# Mutating an antibody Fv against a penicillinase repressor

Our target was a penicillinase repressor from Planctomycetota.

The target sequence: MRSDLSRRERQIMEVIYQLGEPTANEIVAAMPDPLANATVRTQLRTLESKGVVKHRREGKQFVYFPAVPRKNAAVKAFRKVLEIFFGGSVEDALATHLADPKTKLSDDQVKRLRQLLKEHQTRGGK

The starting Fv, numbered sequentially along each chain: VH: EVQLEESGGGLVTPGGSLRLSCAASGYEFSDFDMSWVRQTPEKRLEWVAFINYDGSKKSYPDTVKGRFTISRDDAKNTLYLQMSSLQSEDTAMYYCTRNLRRVIDYWGRGTTLTVSS VL: QAVVTQESALTTSPGETVTLTCRSSTGAVTDDHYPNWVQEKPDHLFTGLIGATSLRFAGVPVRFSGSLIGGKAALTITGAQTEDEAIYFCALNSDYRWVFGGGTKLTVL

Here is the predicted structure of the unmutated complex.
Amino acid sequence: MRSDLSRRERQIMEVIYQLGEPTANEIVAAMPDPLANATVRTQLRTLESKGVVKHRREGKQFVYFPAVPRKNAAVKAFRKVLEIFFGGSVEDALATHLADPKTKLSDDQVKRLRQLLKEHQTRGGK
Amino acid sequence: EVQLEESGGGLVTPGGSLRLSCAASGYEFSDFDMSWVRQTPEKRLEWVAFINYDGSKKSYPDTVKGRFTISRDDAKNTLYLQMSSLQSEDTAMYYCTRNLRRVIDYWGRGTTLTVSS
Amino acid sequence: QAVVTQESALTTSPGETVTLTCRSSTGAVTDDHYPNWVQEKPDHLFTGLIGATSLRFAGVPVRFSGSLIGGKAALTITGAQTEDEAIYFCALNSDYRWVFGGGTKLTVL
């Protein structure tokens, strides 16, 4: 869905992600190709109508931020643990955790894990 | 074109005070955060003050906190640095900079402050 | 970020690719440090090149690029020119406080 953005719209979104909540004039100043302020403001309104960007008031001006936050830091941290300690293997990491005598899974947790694996299989379809 | 021009540098004795000014042009000054950065005689760059676009947020390193005050006058498109209790370690070329939030894109030409007895 | 470290000097030749690095004493450099590169030429001419890791500022030649490599910020000059001989500083930001590296003197022979 969000991959249906125009090239210019994607450039504006990248600037927003990089600067971290810029004003419209800061976006204009950071664009890789020159754009008029009015053009950037028009495209911000379009991006807002598409639900990709939001704004809030900061003092006398609006600042813009993505409606969908940057990649989840927890996912990044988990992948790093897998890379460093388990050679990228989720099954080895899980096996190690489950083999720990201090690890206790309730019946509901086991059921939930089975369901997640089942859902992943049907999503893959391969 | 963005231009930043510093002024007000000079020779000051230890313990003295001085105010630097930076005239900004070529962009909407009131929409941008600003900073002061100095280069010491040893050629090291040190950030010394930050102010956001409406003046509601300021920050300083511990080395100047309590002695330096950054301010802005949007009607005059001017950034200020009020410095007091100056010491020889404050000798440097002082640069006015424009921020895009946490990054610096434009630098002024600098004004020299020398603190000497 | 207590200390930011850069190579003191690097030498390259026209047409070669050179990479300058910027590391932090507190750990890996990430996008949340907003790595920022500036070029100093005589007489005290400072030109911003790159901010927020890879954002090239207006008017900066495309041969300059920014990235993260091995937990360091990197400035790469692809096809160095003689006019690229300069001192290059990086700055890292944490909570609206900046720390600059010591600068890298790039010589182009």

Every structure and every effect of a mutation that you will meet here was predicted by computer, and none was measured.

## VH Phe32Tyr + VH Tyr53Trp

The sequence containing VH Phe32Tyr + VH Tyr53Trp was predicted to bind more loosely than its parent, the starting design, which we kept.

VH Phe32, in CDR-H1, had rested against target Asn25, Glu26 and Ala29 on a helix. VH Tyr53, in CDR-H2, had leaned on target Gln61 and hydrogen-bonded to the backbone of target Glu58 and Lys60. The mutant could not be placed reliably, so we had no new contacts to read. Both side chains grew, and tryptophan lacks tyrosine's hydroxyl, but we could not divide the blame between them.

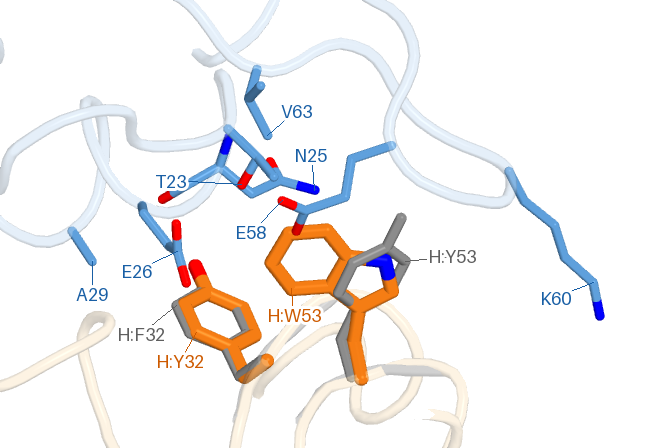
VH Phe32Tyr + VH Tyr53Trp overlaid on the parent's pose, with old side chains in gray, new ones in orange and target residues, including Asn25, Glu26, Glu58 and Lys60, in blue. Each close-up shows one of several predicted models, with close polar atoms joined by dashes; only those that persist from model to model count as bonds in the text.

## VH Asp54Glu

The VH Asp54Glu variant showed reduced predicted binding, and the parent stayed.

This CDR-H2 aspartate had only grazed the target's loop at Gly59 and Lys60. Glutamate kept the charge and added a single methylene, yet the mutant had no dependable pose. The faint original contacts did not explain why.

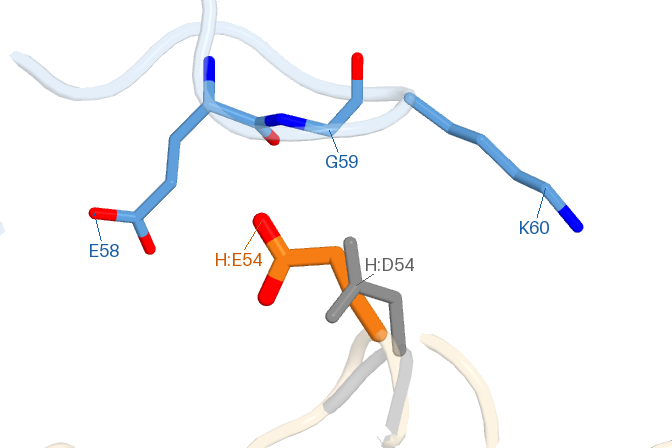
VH Asp54Glu overlaid on the parent's pose, beside target Glu58, Gly59 and Lys60.

## VH Phe32Ser + VL Tyr34Met

In our computational screen, VH Phe32Ser + VL Tyr34Met was predicted to weaken binding, so we set it aside.

Serine removed the ring that had covered target Asn25, Glu26 and Ala29. Methionine replaced a CDR-L1 tyrosine that had just brushed target Gln18, Leu19 and Gly20. The mutant's placement was uncertain. You might suspect the lost packing on VH, since serine is small and polar, but that remained a guess with both residues changed.

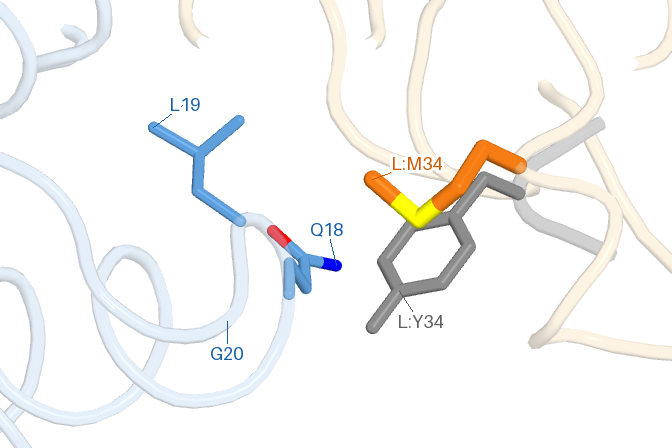
VL Tyr34Met beside target Gln18, Leu19 and Gly20.

## VH Tyr53Arg + VL Leu55Phe

For VH Tyr53Arg + VL Leu55Phe, we computed weaker binding, and the parent stood.

Arginine put a flexible, charged chain where the tyrosine ring had met target Gln61 and the nearby backbone. VL Leu55, in CDR-L2, had nestled among target Gln18, Leu19 and Ala30, a largely nonpolar patch. Phenylalanine is also hydrophobic, but its broad, rigid ring needs a differently shaped space. No trustworthy pose emerged, and either mutation could have been responsible.

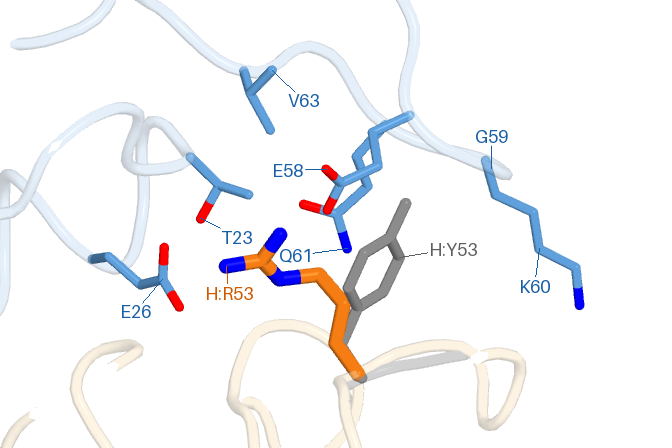
VH Tyr53Arg overlaid on the parent's pose, near target Thr23, Glu58, Lys60 and Gln61.

## VH Leu100Asn + VL Leu55Phe

Next came VH Leu100Asn + VL Leu55Phe, whose predicted binding was far weaker than the parent's. We dropped it.

VH Leu100, in CDR-H3, had lain against target Leu19 and Glu26, so this mutant altered both leucines that met target Leu19. Asparagine is close to leucine in size, but its amide is costly to bury without hydrogen-bond partners. Disturbing the patch from both sides plausibly caused the loss, although we had no reliable pose and neither mutation was tested alone.

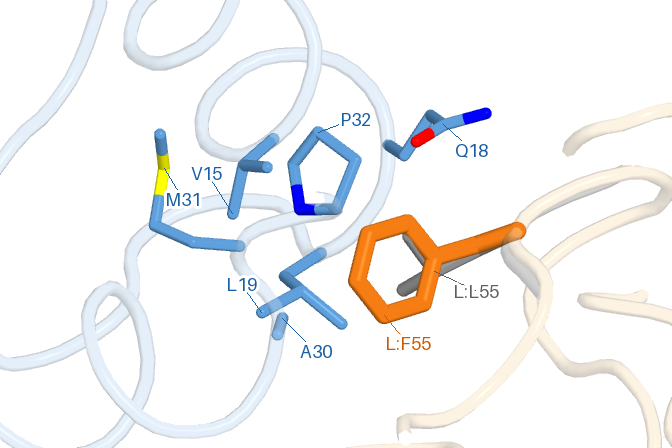
VL Leu55Phe overlaid on the parent's pose, near target Gln18, Leu19 and Ala30.

## VH Asp31Gly

With VH Asp31Gly, the Fv was expected to bind more strongly, and this mutant became the parent.

The CDR-H1 aspartate had hydrogen-bonded to target Asn25 and Gln61 and pressed against the former. Glycine gave up those bonds and made only glancing contact with target Thr23, Asn25, Glu26 and Gln61.

So why would less be better? The contacts alone did not tell us. Perhaps the bonds had not repaid the cost of pulling a carboxylate out of water near target Glu26, or perhaps glycine let the loop settle more comfortably.

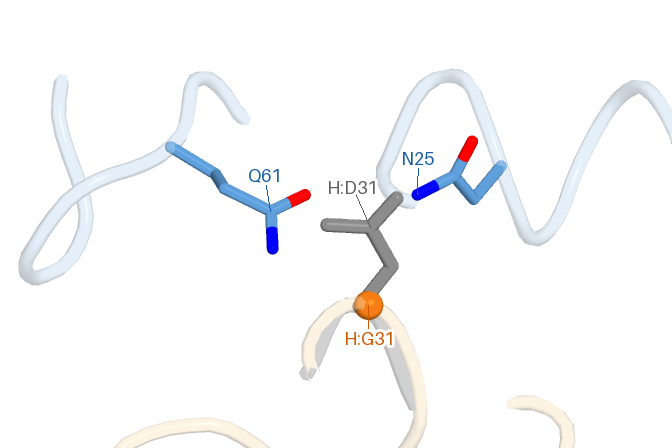
VH Asp31Gly beside target Asn25 and Gln61, with the old binder overlaid on the new pose.

## VH Asp33His

The sequence containing VH Asp33His bound more tightly in the prediction, and we carried it forward.

This CDR-H1 aspartate had sat close to target Glu26, negative charge against negative charge. Histidine, which is mostly neutral, touched that glutamate only lightly. Meanwhile VH Leu100 gained packing on target Ala30, and VH Arg101 on target Leu19. The likely reading was that relieving the repulsion let CDR-H3 sit closer to the target.

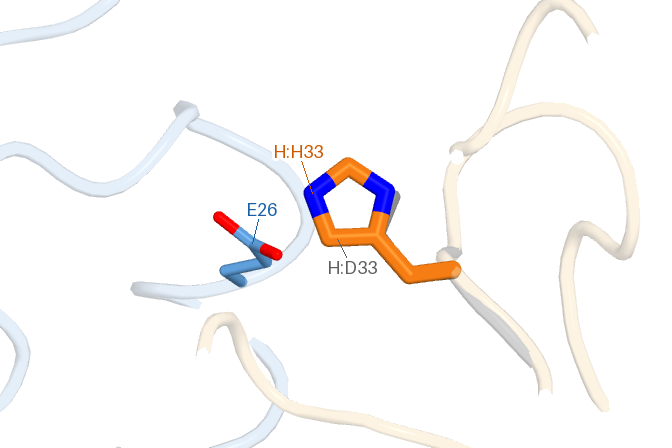
VH Asp33His beside target Glu26, with the old binder overlaid on the new pose.

## VH Arg102His

The VH Arg102His variant showed sharply reduced predicted binding, and we kept the parent.

This CDR-H3 arginine had made no consistent contact with the target, and the mutant could not be positioned with confidence, so contacts offered no explanation. The arginine may have supported the loop's shape, or supplied positive charge near an acidic surface.

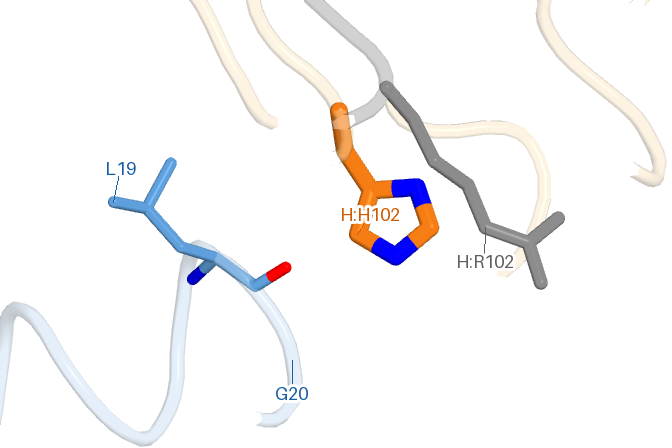
VH Arg102His overlaid on the parent's pose, near target Leu19 and Gly20.

## VH Asp54Gly + VL His33Gln

Our screen predicted that VH Asp54Gly + VL His33Gln would strengthen binding, and both mutations entered the parent.

VH Asp54 had skimmed target Gly59, whereas glycine made no lasting contact. VL position 33, in CDR-L1, had no stable contact as either histidine or glutamine. The visible gain was on VH Tyr53, which now also rested on target Thr23. A glycine next door might have freed that ring to shift, but we could not credit either mutation separately.

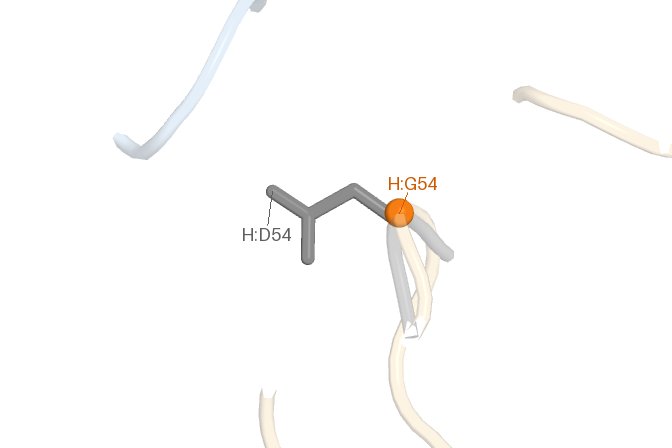
VH Asp54Gly, with the old binder overlaid on the new pose and no target residue near enough to draw.

## VL Tyr34Ile

For VL Tyr34Ile, computed binding was essentially unaltered, and we did not adopt it.

By now the tyrosine lay against target Leu19, and the shorter isoleucine lost that contact. But VH Val103 picked up packing on the same target leucine, and VH Leu100 reached target Ala29. These gains may have offset the loss, suggesting that this ring was dispensable.

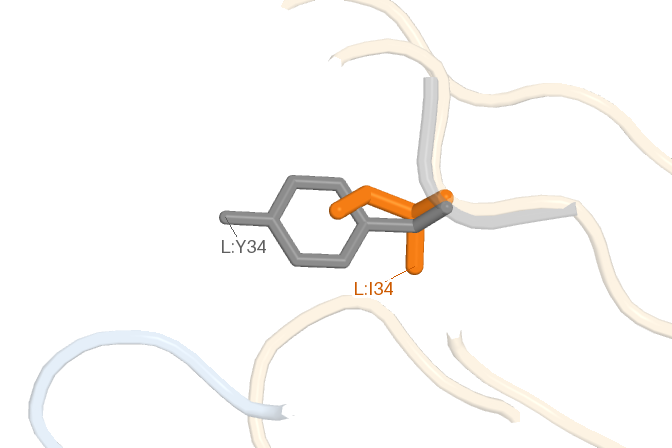
VL Tyr34Ile, with the old binder overlaid on the new pose and no target residue near enough to draw.

## VH Gly54Glu + VL Trp98Tyr

We then assessed VH Gly54Glu + VL Trp98Tyr, and its predicted binding was stronger than the parent's. It became the new parent.

Where glycine had offered no steady contact, VH Glu54 lay against target Gly59 and hydrogen-bonded to the backbone of target Lys60. VL position 98, in CDR-L3, had no regular contact before or after. The new contacts pointed toward the glutamate, although the pair was never separated.

Recall that glutamate at this same position had been predicted to weaken the starting design. It now arrived after two nearby VH aspartates had gone and VL had changed, so its value apparently depended on its surroundings.

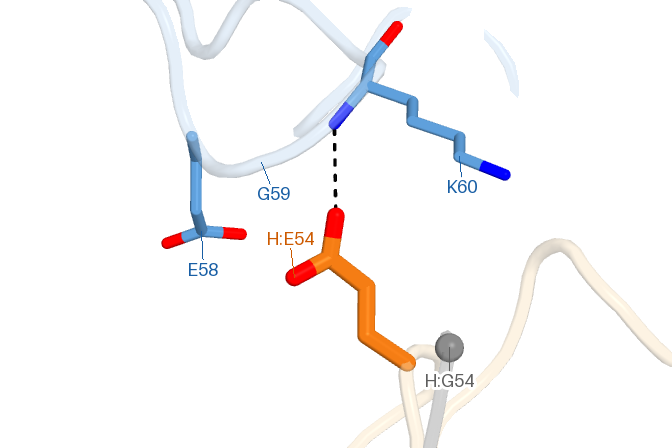
VH Gly54Glu beside target Glu58, Gly59 and Lys60.

## VH Phe32Tyr

Given VH Phe32Tyr alone, the Fv was expected to bind less strongly, so phenylalanine stayed.

Tyrosine still covered target Glu26 and Ala29, but it exchanged packing on target Asn25 for a hydrogen bond to that residue's backbone. VH Glu28 also gained a bond to target Asn25. Farther off, VH Tyr53 lost its packing on target Thr23, and VH Glu54 moved its backbone bond from target Lys60 to Gly59. Accommodating the hydroxyl seemed to have shifted the interface, at a cost the new bonds did not cover.

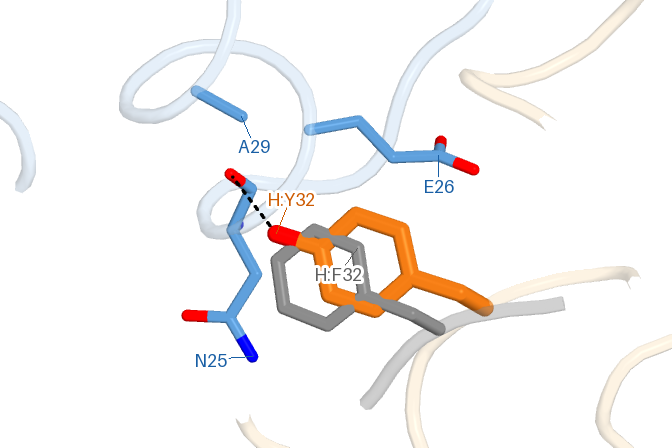
VH Phe32Tyr beside target Asn25, Glu26 and Ala29.

## VH Glu54Arg

The sequence containing VH Glu54Arg was predicted to bind far more loosely, and the parent remained.

Arginine still lay on target Gly59, but the bond to the backbone of target Lys60 disappeared, and VH Tyr53 no longer packed against target Gln61. A carboxylate can accept a hydrogen bond from a backbone NH, which arginine's side chain cannot. Since glycine had also managed without that bond, bulk and positive charge near target Lys60 probably added to the penalty.

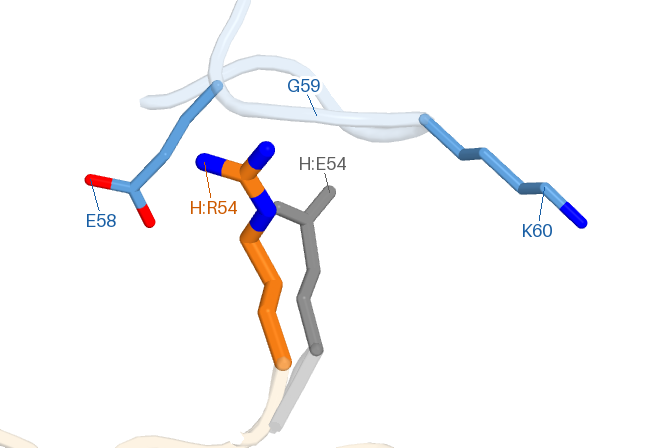
VH Glu54Arg beside target Glu58, Gly59 and Lys60.

## VH Arg101His

The VH Arg101His variant showed greatly reduced predicted binding, and it went no further.

This CDR-H3 arginine had stretched along target Leu19, Pro22 and Glu26 and formed salt bridges with target Glu26 and Glu58. Its own backbone also bonded to target Glu26. Histidine kept that bond and the packing on target Leu19 and Glu26. It even added contact with target Gly20 and hydrogen bonds to target Glu26 and the backbone of Leu19 and Gly20.

But the salt bridges and the contact with target Pro22 were gone, as was a bond from VH Tyr53 to target Glu58. We inferred that a short, mostly neutral ring could not replace a long cation spanning both glutamates.

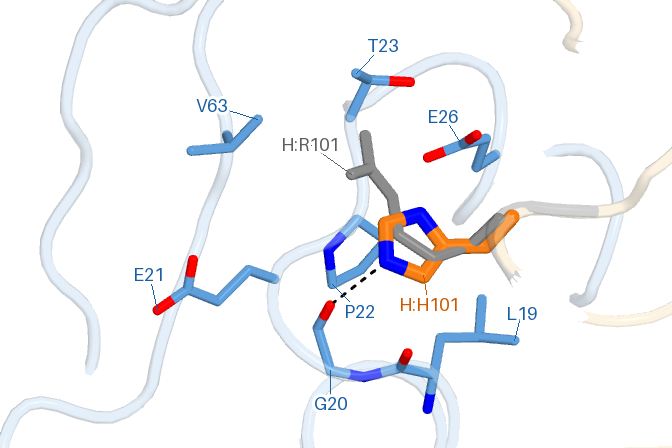
VH Arg101His among target Leu19, Gly20, Pro22 and Glu26.

## VH Arg98Ala

In our screen, VH Arg98Ala was predicted to weaken binding severely, and we retained the arginine.

It had made only marginal contact with target Ala29, too little to explain the result, and the mutant had no credible pose. An arginine at the base of CDR-H3 often braces the loop, so alanine may have left the contacting residues poorly supported.

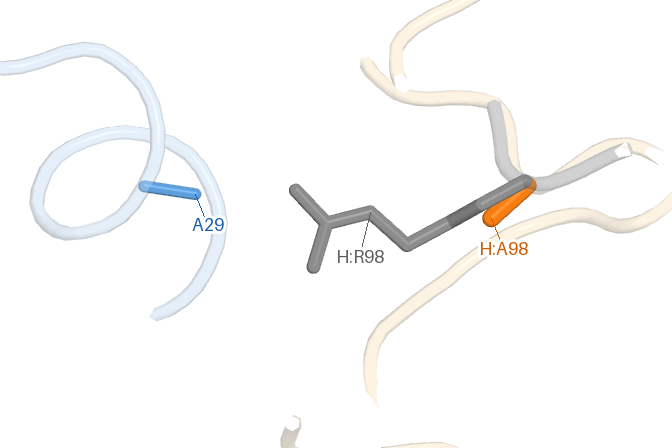
VH Arg98Ala overlaid on the parent's pose, near target Ala29.

## VH Glu28Thr

For VH Glu28Thr, we computed about the same binding, and the parent was kept.

This CDR-H1 glutamate had just reached target Asn25, and the shorter threonine made no persistent contact. Neither the charge nor that light touch seemed to matter much.

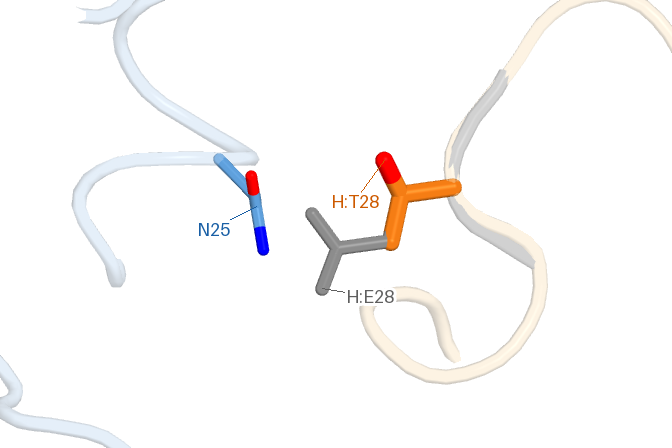
VH Glu28Thr near target Asn25, with the old binder overlaid on the new pose.

## What this target wants from a binder

Our best design carried VH Asp31Gly + VH Asp33His + VH Asp54Glu + VL His33Gln + VL Trp98Tyr. Its modelled interface was confident, and its predicted binding was far stronger than at the start.

Its sequence: VH: EVQLEESGGGLVTPGGSLRLSCAASGYEFSGFHMSWVRQTPEKRLEWVAFINYEGSKKSYPDTVKGRFTISRDDAKNTLYLQMSSLQSEDTAMYYCTRNLRRVIDYWGRGTTLTVSS VL: QAVVTQESALTTSPGETVTLTCRSSTGAVTDDQYPNWVQEKPDHLFTGLIGATSLRFAGVPVRFSGSLIGGKAALTITGAQTEDEAIYFCALNSDYRYVFGGGTKLTVL

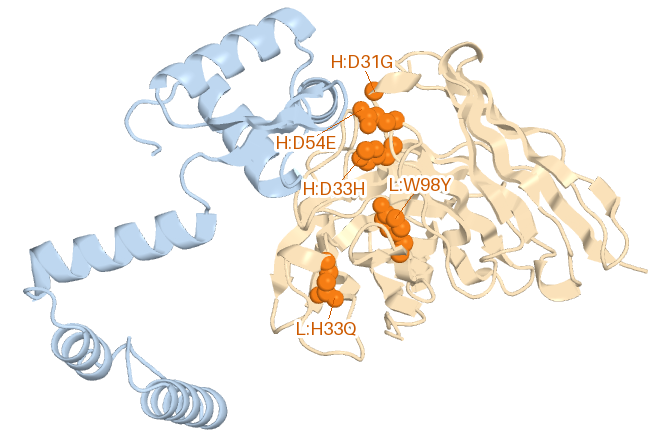
The final complex, with the target in pale blue, the binder in pale orange and side chains that differ from the start as orange spheres.

So what should you take away? The predictions favored a long, positive side chain at VH 101, bridging target Glu26 and Glu58. Around it they favored hydrophobic packing, with VH Phe32 on target Asn25, Glu26 and Ala29, and VH Leu100 and VL Leu55 on target Leu19 and Ala30. The small VL Ala52 and Ser54 met target Gln18, the serine through a hydrogen bond.

On the other side, the favored design set VH Tyr53 against target Thr23, Glu58 and Gln61, with hydrogen bonds to Glu58. VH Glu54 reached the backbone of target Lys60, though glutamate there was favored only alongside the other changes.

The predictions argued against aspartate at VH 31 and 33, near target Glu26, against an added hydroxyl at VH 32, and against arginine at VH 54. They also favored leaving VH Arg98 and Arg102 in place, despite how little they touched the target. Above all, they favored matching charge and preserving snug packing over simply adding hydrogen bonds.